Mutating an antibody Fv against a DUF3850 protein

The target was a DUF3850 domain-containing protein from Hyphomicrobiales.

Target sequence: MERLTSANSQKSSAHSRGEEPRQPLVHRVKSWPHLFEATLSGAKTHDMRRATDRDYQVGDILCLEEFEPGSGAYTGRELKLRITYVTSAEFPCALSGEGLSEGYCILSIKPVASDN

Starting Fv, numbered sequentially along each chain: VH: DVQLQESGPSLVKPSQTLSLTCSVTGDSISSGAWSWIRKFPGNRLEYMGYVSDGGSSNYNPSLKSRISITRDTSKNQYYLDLNSVTTEDTATYYCANNRFAYWGQGTLVTVSA VL: DIVLTQSPATLSVTPGNSVSLSCRASQSVGKSLHWYQQKSHESPRLLIKAASTRESGIPSRFSGSGSGTDFTLSINSVETEDFGMYFCQQTDERPLTFGGGTKLEIK

Predicted structure:
């Protein structure tokens, strides 16, 4: 996982000067070819991930690395997306805790390539 | 028919930058990933990194402070620059495509005073 | 980094006999394990991709098996042109890594 100098994602005041947000992280994840294409074309604007070993936050970059399971190899294509919203059972709202298995999240994403 | 060919110096002095070129024919490097691999004396292979679409690069963390892999799509070439070499960088250097189905012939680079 | 341990380091065989080469990964790599042959003064040659799929042009006497952490390259009825180094490689997780190799030599 690649990092851009970060601040704490839990909104705790762990930093030395109050509650300054952490620097965005870059999360590199595999994306199967048909899902990669759907995201590239704009048809798919979300990504579902297990978050038990990752701290996904709004403002982080999700870097999809296209991976072919049939050949067992990365294709060399990648796509960078900014996380714009995180839906999870762990960050409570009125309904999210019952519709999503613990440890999973849904990342709302938009392309980064044009700088917005 | 895809072919890759390494070129560059065979001898580099310690502390200098090792610079190699991979020339590719039969395919365009504008898409996919294009890699450098090296083989040390004693037959140990090390994946060094790649350059891919849009010029993005990904490097083996063991080398990331010293390595640069770049490309020139108009020449259909990609490059390895390895800074601050020592004698432990003596190896045969290979370029290869993203699935490692096509390899260059390899070029031995000796780092010696 | 995922460590790939190949065994044996050297395997001596009489042509016509069959052999099996082992590659063990320090964690599961699924089927993202590949096999290469490298003869003296040549570049590596891809033999088997994705644990068991033979690359185009590779003789049928080469076969691969396994998944997860334990993988085998089998060569049925070894021929004289088969002697050389054999390497496994994982592509499941970055950085991509290679095994230490098995030298196949004439007995």
């Amino acid at each position: 996982m690649e990092r851009l100098t970060s601040a704490n994602s839990q909104k705790s005041s762990a930093h030395s000067r109050g509650e300054e947000p952490r620097q965005p992280l870059v999360h590199r994840v595999k994306s199967w070819p048909h899902l990669f294409e759907a995201t590239l074309s704009g048809a798919k604007t979300h990504d579902m991930r297990r978050a038990t070993d990752r701290d996904y936050q709004v403002g982080d970059i999700l870097c999809l690395e296209e991976f072919e399971p049939g050949s067992g190899a990365y294709t060399g294509r990648e796509l960078k997306l900014r996380i714009t919203y995180v839906t999870s059972a762990e960050f409570p709202c009125a309904l999210s805790g019952e519709g999503l298995s613990e440890g999973y999240c849904i990342l709302s994403i938009k392309p980064v390539a044009s700088d917005n | 028919d895809v072919q890759l060919q390494e070129s560059g110096p065979s001898l580099v002095k310690p502390s200098q930058t090792l610079s190699l070129t991979c020339s590719v024919t039969g395919d365009s490097i504008s898409s996919g990933a294009w890699s450098w691999i090296r083989k040390f004396p004693g037959n140990r292979l090390e994946y060094m990194g790649y350059v891919s679409d849009g010029g993005s690069s990904n490097y083996n963390p063991s080398l990331k402070s010293r390595i640069s892999i770049t490309r020139d799509t108009s020449k259909n070439q990609y490059y390895l620059d390895l800074n601050s070499v020592t004698t432990e960088d003596t190896a045969t250097y290979y370029c290869a495509n993203n699935r490692f189905a096509y390899w260059g012939q390899g070029t031995l680079v000796t780092v010696s005073a | 980094d995922i460590v790939l341990t190949q065994s044996p380091a050297t395997l001596s065989v009489t042509p016509g006999n069959s052999v099996s080469l082992s590659c063990r990964a320090s964690q599961s790599v699924g089927k993202s394990l590949h096999w290469y042959q490298q003869k003296s003064h040549e570049s590596p040659r891809l033999l088997i991709k994705a644990a068991s799929t033979r690359e185009s042009g590779i003789p049928s006497r080469f076969s691969g098996s396994g998944s997860g952490t334990d993988f085998t390259l089998s060569i049925n009825s070894v021929e004289t042109e088969d002697f050389g180094m054999y390497f496994c490689q994982q592509t499941d997780e970055r950085p991509l890594t290679f095994g230490g190799g098995t030298k196949l030599e004439i007995k």

All structures and effects described here were computed rather than measured, with each effect reflecting how a predictive model rated the interface.

1. The first variant carried light-chain R94D in CDR-L3, where the arginine formed a salt bridge with target E65 and lay against target Y74. Predicted affinity was far lower than for the starting design, which was retained. The variant could not be placed reliably on the target. A likely reason is that aspartate turned an attraction to E65 into repulsion between like charges.

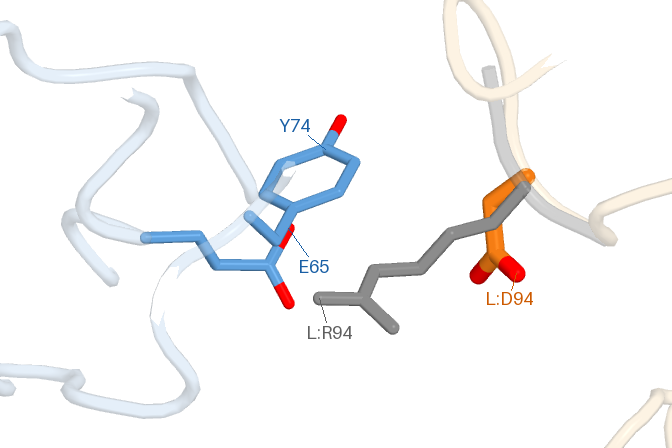
Light-chain R94D overlaid on the earlier pose near target E65 and Y74, with the old side chain gray, the new one orange and target residues blue. Here and below, any dashes link polar atoms that lie close in one sampled model; the text follows the consensus of the predictions, so the two can differ.

2. Light-chain L96F changed a CDR-L3 leucine that had no consistent contact with the target. The mutation was predicted to be beneficial, and this variant became the best design so far. Phenylalanine rested against target Y74, suggesting that its larger, flat ring reached an aromatic surface that leucine could not.

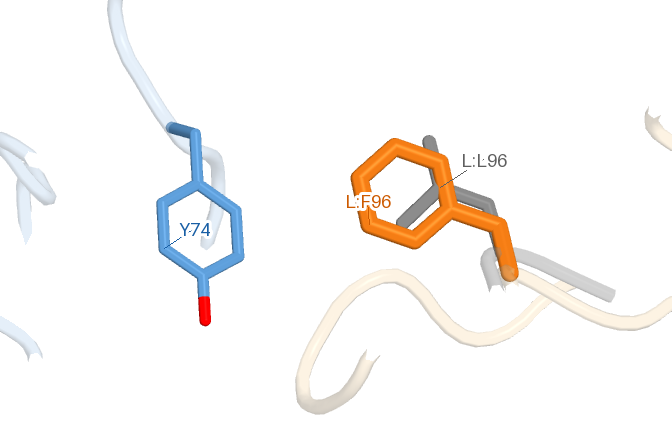
Light-chain L96F beside target Y74.

3. In CDR-H2, heavy-chain Y50W replaced a tyrosine that only grazed target E65 and E78. The variant was expected to be a stronger binder, and the mutation was carried forward. Tryptophan packed against target Y74 and G76, while heavy-chain S52 gained packing with target G76 and light-chain H34 with target G72. The broad indole ring probably helped both chains fit more closely around this stretch.

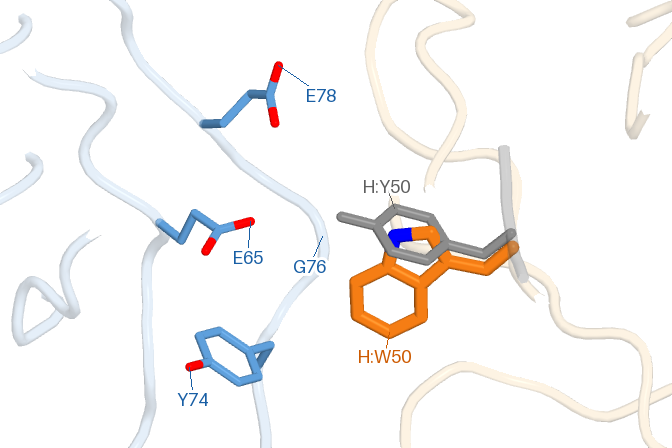
Heavy-chain Y50W with target E65, Y74, G76 and E78.

4. The next variant combined heavy-chain R99Y + light-chain S32A. The CDR-H3 arginine had formed a salt bridge with target E68, and the CDR-L1 serine had sat against target G72. Predicted affinity was higher, so both mutations were kept. Tyrosine hydrogen-bonded to E68 and packed against target E68, S71 and A73, while alanine preserved the G72 contact. A ring that adds packing while retaining a polar bond is a plausible explanation, although neither mutation was tested alone.

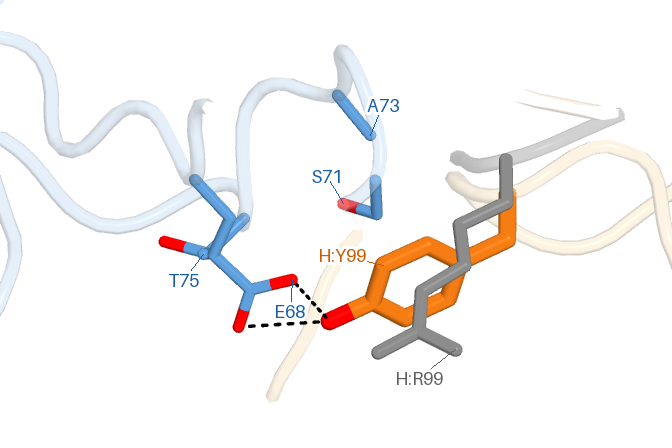
Heavy-chain R99Y among target E68, S71, A73 and T75.

5. Light-chain A32I enlarged the new CDR-L1 alanine, which touched target G72. This was predicted to be neutral, and alanine stayed. Isoleucine reached target F67 as well as G72, but light-chain A50 lost its contact with target S71. The gain and the loss may have offset each other.

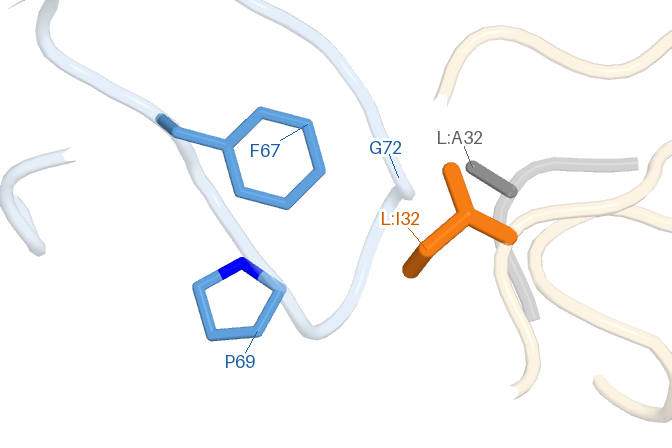
Light-chain A32I near target F67, P69 and G72.

6. Heavy-chain Y99W exchanged the CDR-H3 tyrosine that hydrogen-bonded to target E68 and lay across E68, S71 and A73. The variant was expected to be a weaker binder than the best design so far and was set aside. Tryptophan contacted target S71, A73 and T75, and heavy-chain N98 gained a hydrogen bond to the T75 backbone. The interaction with E68 disappeared, however, which suggests that it was worth more than a larger ring.

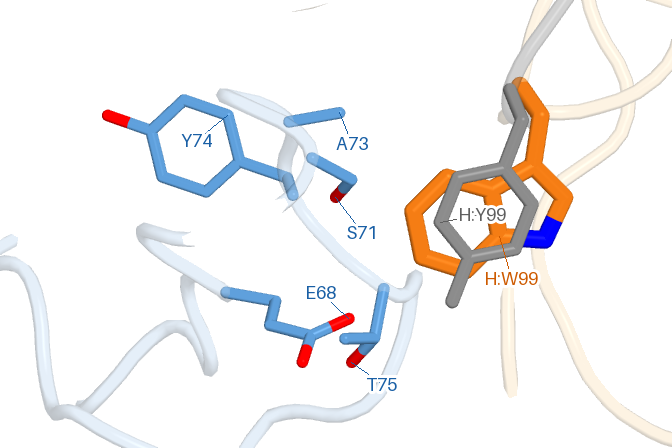
Heavy-chain Y99W with target E68, S71, A73, Y74 and T75.

7. Heavy-chain W50V put a small, branched side chain in place of the CDR-H2 tryptophan resting on target Y74. Predicted affinity was lower, and tryptophan was retained. Valine made no lasting contact, presumably because it was too short to reach Y74. A new hydrogen bond from heavy-chain N98 to the target T75 backbone apparently did not compensate.

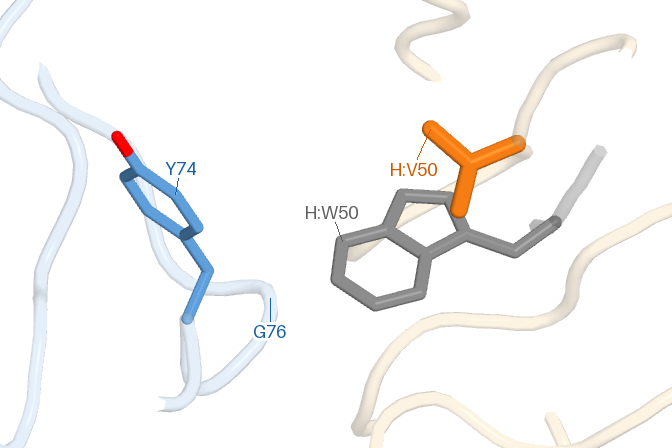
Heavy-chain W50V near target Y74 and G76.

8. Light-chain A32G + T91A + R94Q altered CDR-L1 and CDR-L3 together. A32 had touched target G72, T91 had hydrogen-bonded to that glycine's backbone, and R94 had paired with target E65 while lying near the similarly charged target R28. The combination was predicted to be deleterious and was dropped. Glycine and alanine only brushed the target, and glutamine found no stable partner. Losing the salt bridge may have mattered, but its effect cannot be separated from the looser fit around G72.

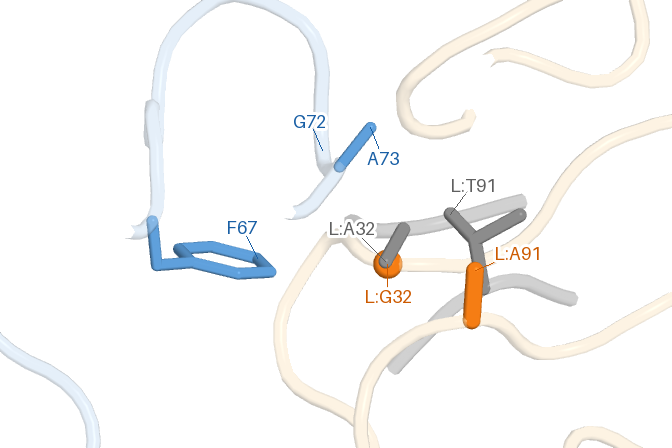
Light-chain T91A + A32G with target F67, G72 and A73.

9. Heavy-chain Y99A + light-chain D92Y changed both CDR3 loops. Y99 had engaged target E68, S71 and A73, while D92 had formed a salt bridge with target K30 and used its backbone to hydrogen-bond to target K30 and Y74. A weaker binder was expected, so neither mutation was kept. Alanine had no persistent contact. The new light-chain tyrosine packed against K30 and kept the backbone bond to it, but lost the salt bridge and the bond to Y74. Either mutation could account for the decline.

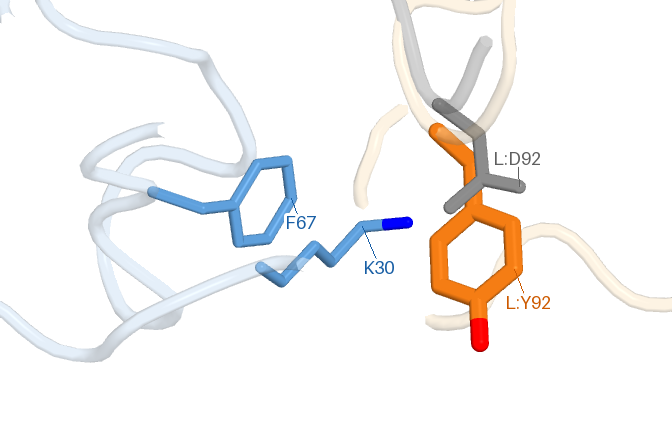
Light-chain D92Y beside target K30 and F67.

10. This variant joined heavy-chain A33D + light-chain A50S + light-chain R94H. A33 in CDR-H1 had skimmed target T75 and G76, A50 in CDR-L2 had rested on target S71, and R94 had paired with target E65 close to target R28. Predicted affinity was much lower, and the variant was discarded. No dependable binding pose emerged, so contacts cannot explain the result. Histidine, being mostly uncharged, may have been a poor partner for E65, and the added aspartate may have been costly to bury.

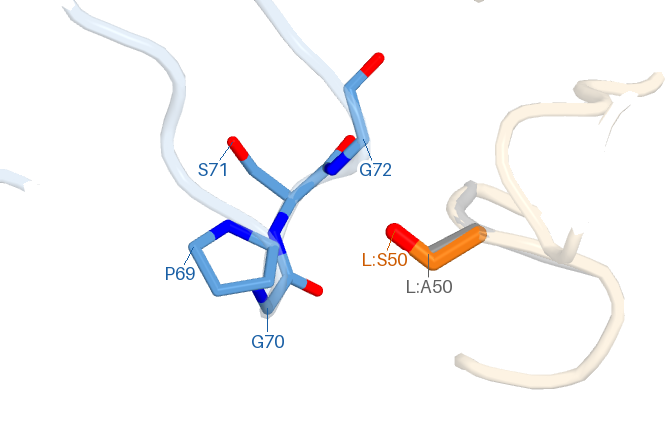
Light-chain A50S overlaid on the earlier pose near target P69, G70, S71 and G72.

11. Heavy-chain N98D replaced a CDR-H3 asparagine that hydrogen-bonded to the backbone of target Y74. It was predicted to be strongly deleterious, and asparagine stayed. Aspartate made only glancing contact with target Y74 and T75, and neighbouring heavy-chain Y99 lost its hydrogen bond to target E68. Although the two side chains have similar shapes, asparagine can donate a hydrogen bond and charged aspartate cannot, which probably mattered against the target backbone.

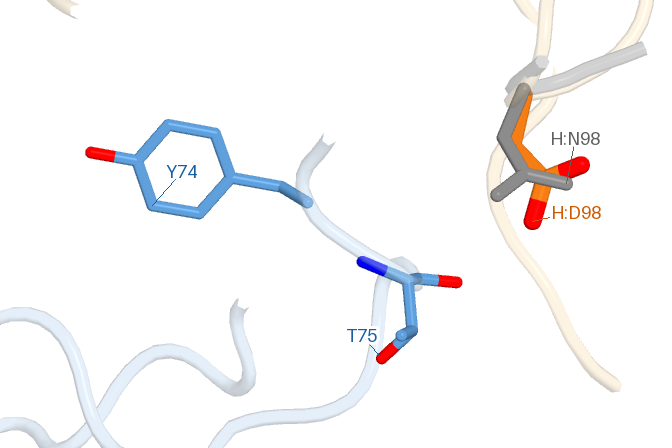
Heavy-chain N98D next to target Y74 and T75.

12. In CDR-H1, heavy-chain G32S added a side chain where glycine had lightly touched target T75 and G76. Predicted affinity was lower, so glycine was retained. Serine made no consistent contact, and heavy-chain S52 lost its packing with G76. Meanwhile, heavy-chain A33 gained packing with G76, and heavy-chain N98 gained packing with T75 and a hydrogen bond to its backbone. These mixed changes do not readily explain the outcome.

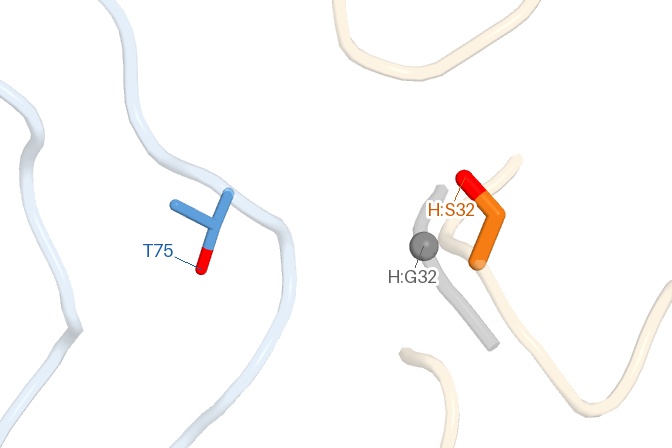
Heavy-chain G32S near target T75.

13. Heavy-chain G54A + N98L altered a CDR-H2 glycine that scarcely reached target N116 and the asparagine bonded to the target Y74 backbone. The variant was expected to be a far weaker binder and was not adopted. Its position on the target was too uncertain to assign contacts. Leucine's side chain cannot donate a hydrogen bond, so the cause may resemble that proposed for N98D, though G54A could also have contributed.

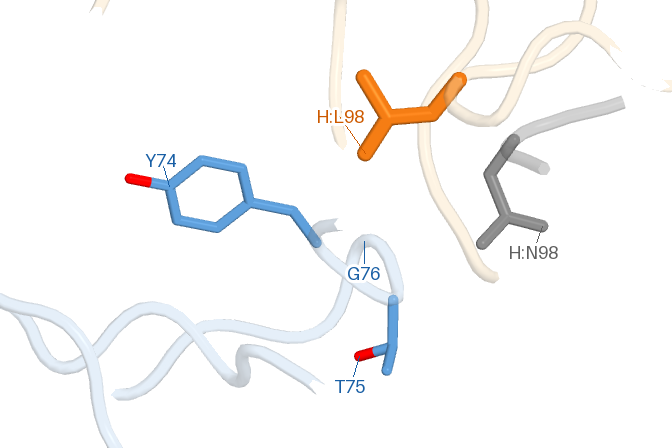
Heavy-chain N98L with target Y74, T75 and G76.

14. Heavy-chain W50Y + D53S + Y99A spanned CDR-H2 and CDR-H3. W50 had lain against target Y74, D53 against target R77, and Y99 against target E68, S71 and A73. Predicted affinity was far lower, leaving the best design so far unchanged. Tyrosine hydrogen-bonded to target E65 and serine to the target G76 backbone, while alanine had no stable contact. Nearby contacts also shifted, with light-chain R94 gaining packing against Y74 and light-chain D92 losing its bond to it. The new polar bonds probably could not replace the lost aromatic packing and the bond to E68.

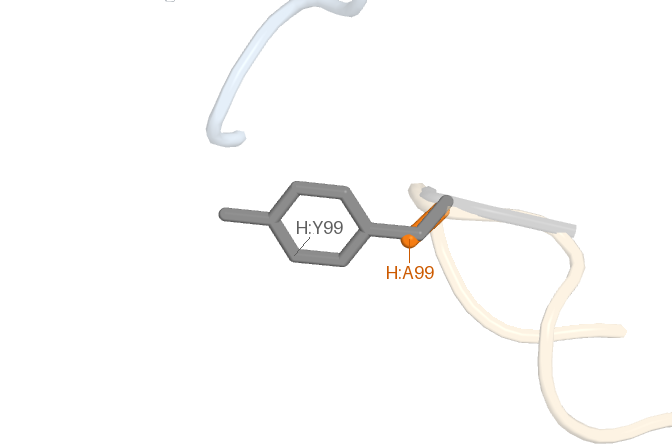
Heavy-chain Y99A, with the old binder overlaid on the new pose and no target residue close enough to be drawn.

15. Next came heavy-chain S56F + heavy-chain Y99A + light-chain E55V. S56 in CDR-H2 had grazed target E78, Y99 had engaged target E68, S71 and A73, and E55 in CDR-L2 had no regular target partner. Together the mutations were predicted to be deleterious, and none was carried forward. Phenylalanine leaned against E78, but neither alanine nor valine held a contact. Removing Y99 is a plausible cause, since every variant containing Y99A had lower predicted affinity, although that mutation was never isolated.

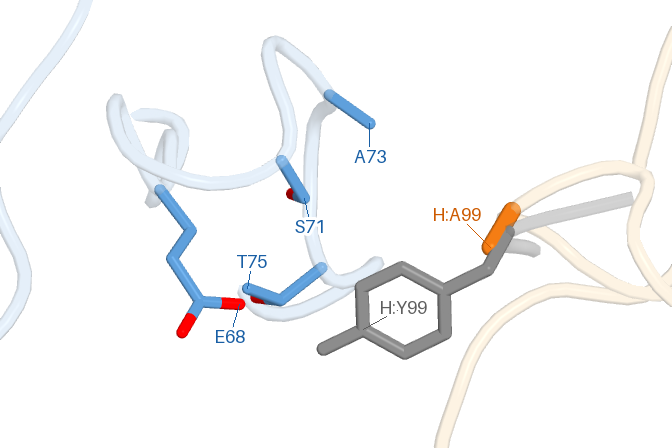
Heavy-chain Y99A with target E68, S71, A73 and T75.

16. Light-chain T91L replaced the CDR-L3 threonine that hydrogen-bonded to the backbone of target G72. Predicted affinity was about the same, and threonine remained. Leucine gave up the hydrogen bond and packed against target A73 instead, suggesting that nonpolar contact could stand in for the polar one here.

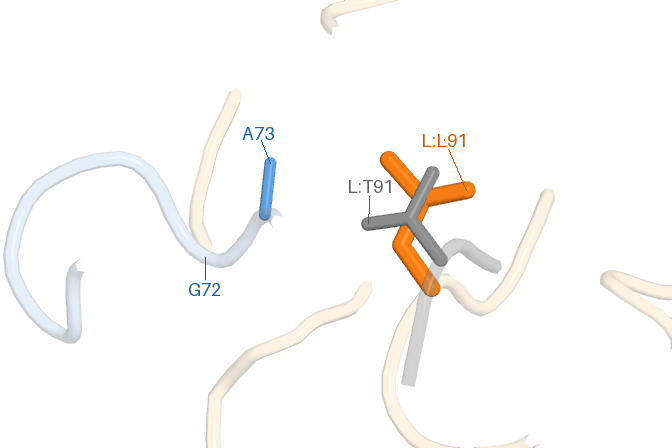
Light-chain T91L beside target G72 and A73.

17. Heavy-chain A33G + heavy-chain Y99H + light-chain R94K revisited CDR-H1, CDR-H3 and CDR-L3. A33 had brushed target T75 and G76, Y99 had engaged target E68, S71 and A73, and R94 had paired with target E65 near target R28. The variant was expected to be a stronger binder and became the best design so far. Glycine formed a backbone-to-backbone hydrogen bond with T75, histidine kept the hydrogen bond to E68 while packing against A73 and T75, and lysine preserved the salt bridge without the close approach to R28. Heavy-chain S52 and D53 gained contacts with target E78, and heavy-chain N98 with T75, while some contacts with target G72, Y74 and G76 were lost. A closer backbone fit and less charge repulsion may both have helped, but no single mutation can be credited.

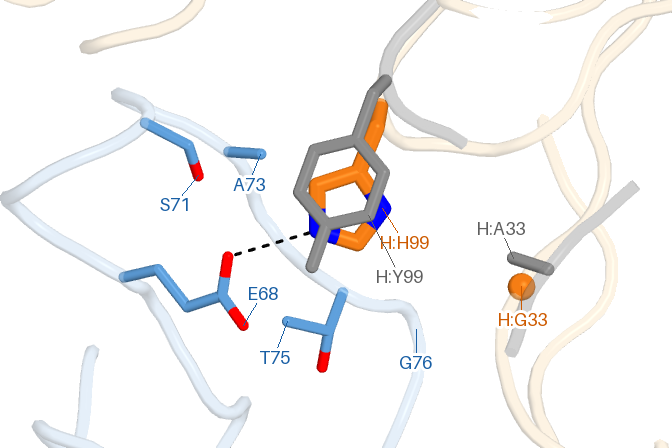
Heavy-chain Y99H + A33G among target E68, S71, A73, T75 and G76.

18. Heavy-chain G33A + light-chain H34P + light-chain K49R changed the glycine bonded to target T75, a CDR-L1 histidine that touched target G72 and hydrogen-bonded to its backbone, and a framework lysine lying against target S71. The set was predicted to be deleterious and was not kept. Arginine maintained the S71 contact, but alanine lost the T75 bond and proline did not engage the target. Heavy-chain D53 also lost its bonds to the backbone of target G76 and E78, while heavy-chain S52 shifted from E78 to G76. The loss of hydrogen bonds along the target backbone was a likely cause.

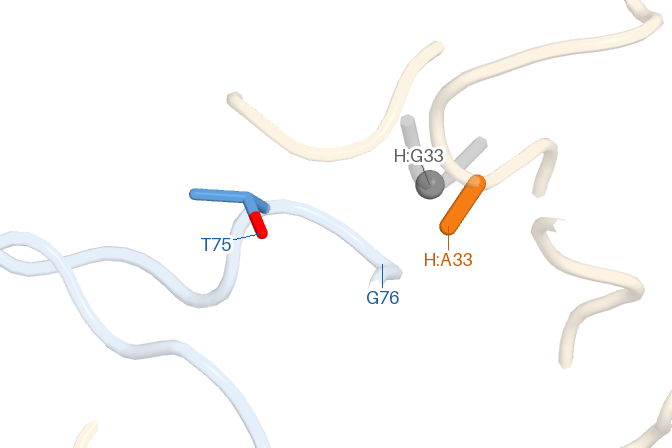
Heavy-chain G33A near target T75 and G76.

The best design overall was variant 17, with a predicted affinity far higher than that of the starting Fv and a confidently modelled interface. It carried heavy-chain A33G + Y50W + R99H and light-chain S32A + R94K + L96F.

Final sequence: VH: DVQLQESGPSLVKPSQTLSLTCSVTGDSISSGGWSWIRKFPGNRLEYMGWVSDGGSSNYNPSLKSRISITRDTSKNQYYLDLNSVTTEDTATYYCANNHFAYWGQGTLVTVSA VL: DIVLTQSPATLSVTPGNSVSLSCRASQSVGKALHWYQQKSHESPRLLIKAASTRESGIPSRFSGSGSGTDFTLSINSVETEDFGMYFCQQTDEKPFTFGGGTKLEIK

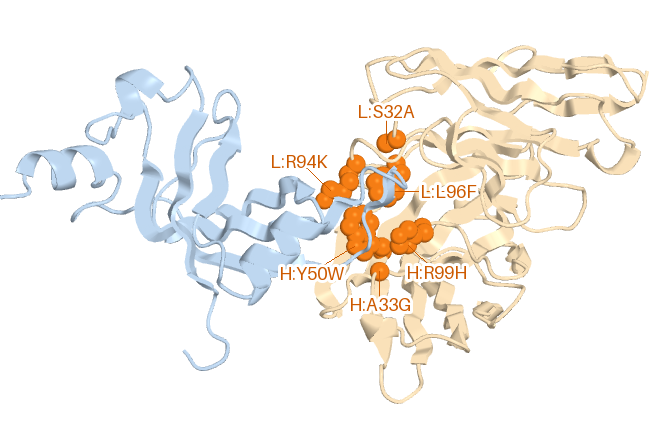
The whole final complex, with the target pale blue, the binder pale orange and the side chains that differ from the start as orange spheres.

For this target, the predictions favor a binder that follows the stretch from S71 to E78, combining aromatic packing with hydrogen bonds to its backbone. Target Y74 was best served by tryptophan at heavy-chain 50 and phenylalanine at light-chain 96, with asparagine at heavy-chain 98 bonding to its backbone. Heavy-chain 99 favored a ring that also hydrogen-bonded to target E68, as tyrosine and histidine did. Heavy-chain G33, heavy-chain D53 and light-chain H34 supplied further bonds to the target backbone, though they were only varied in combinations.

The predictions also favor complementary charges: lysine or arginine at light-chain 94 opposite target E65 and, less certainly, aspartate at light-chain 92 opposite target K30. Light-chain 32 and 91 tolerated larger nonpolar side chains without a predicted gain. The changes to avoid are an acid at light-chain 94, loss of the amide at heavy-chain 98, a small side chain at heavy-chain 50 and probably 99, tryptophan at heavy-chain 99, and serine in place of heavy-chain G32.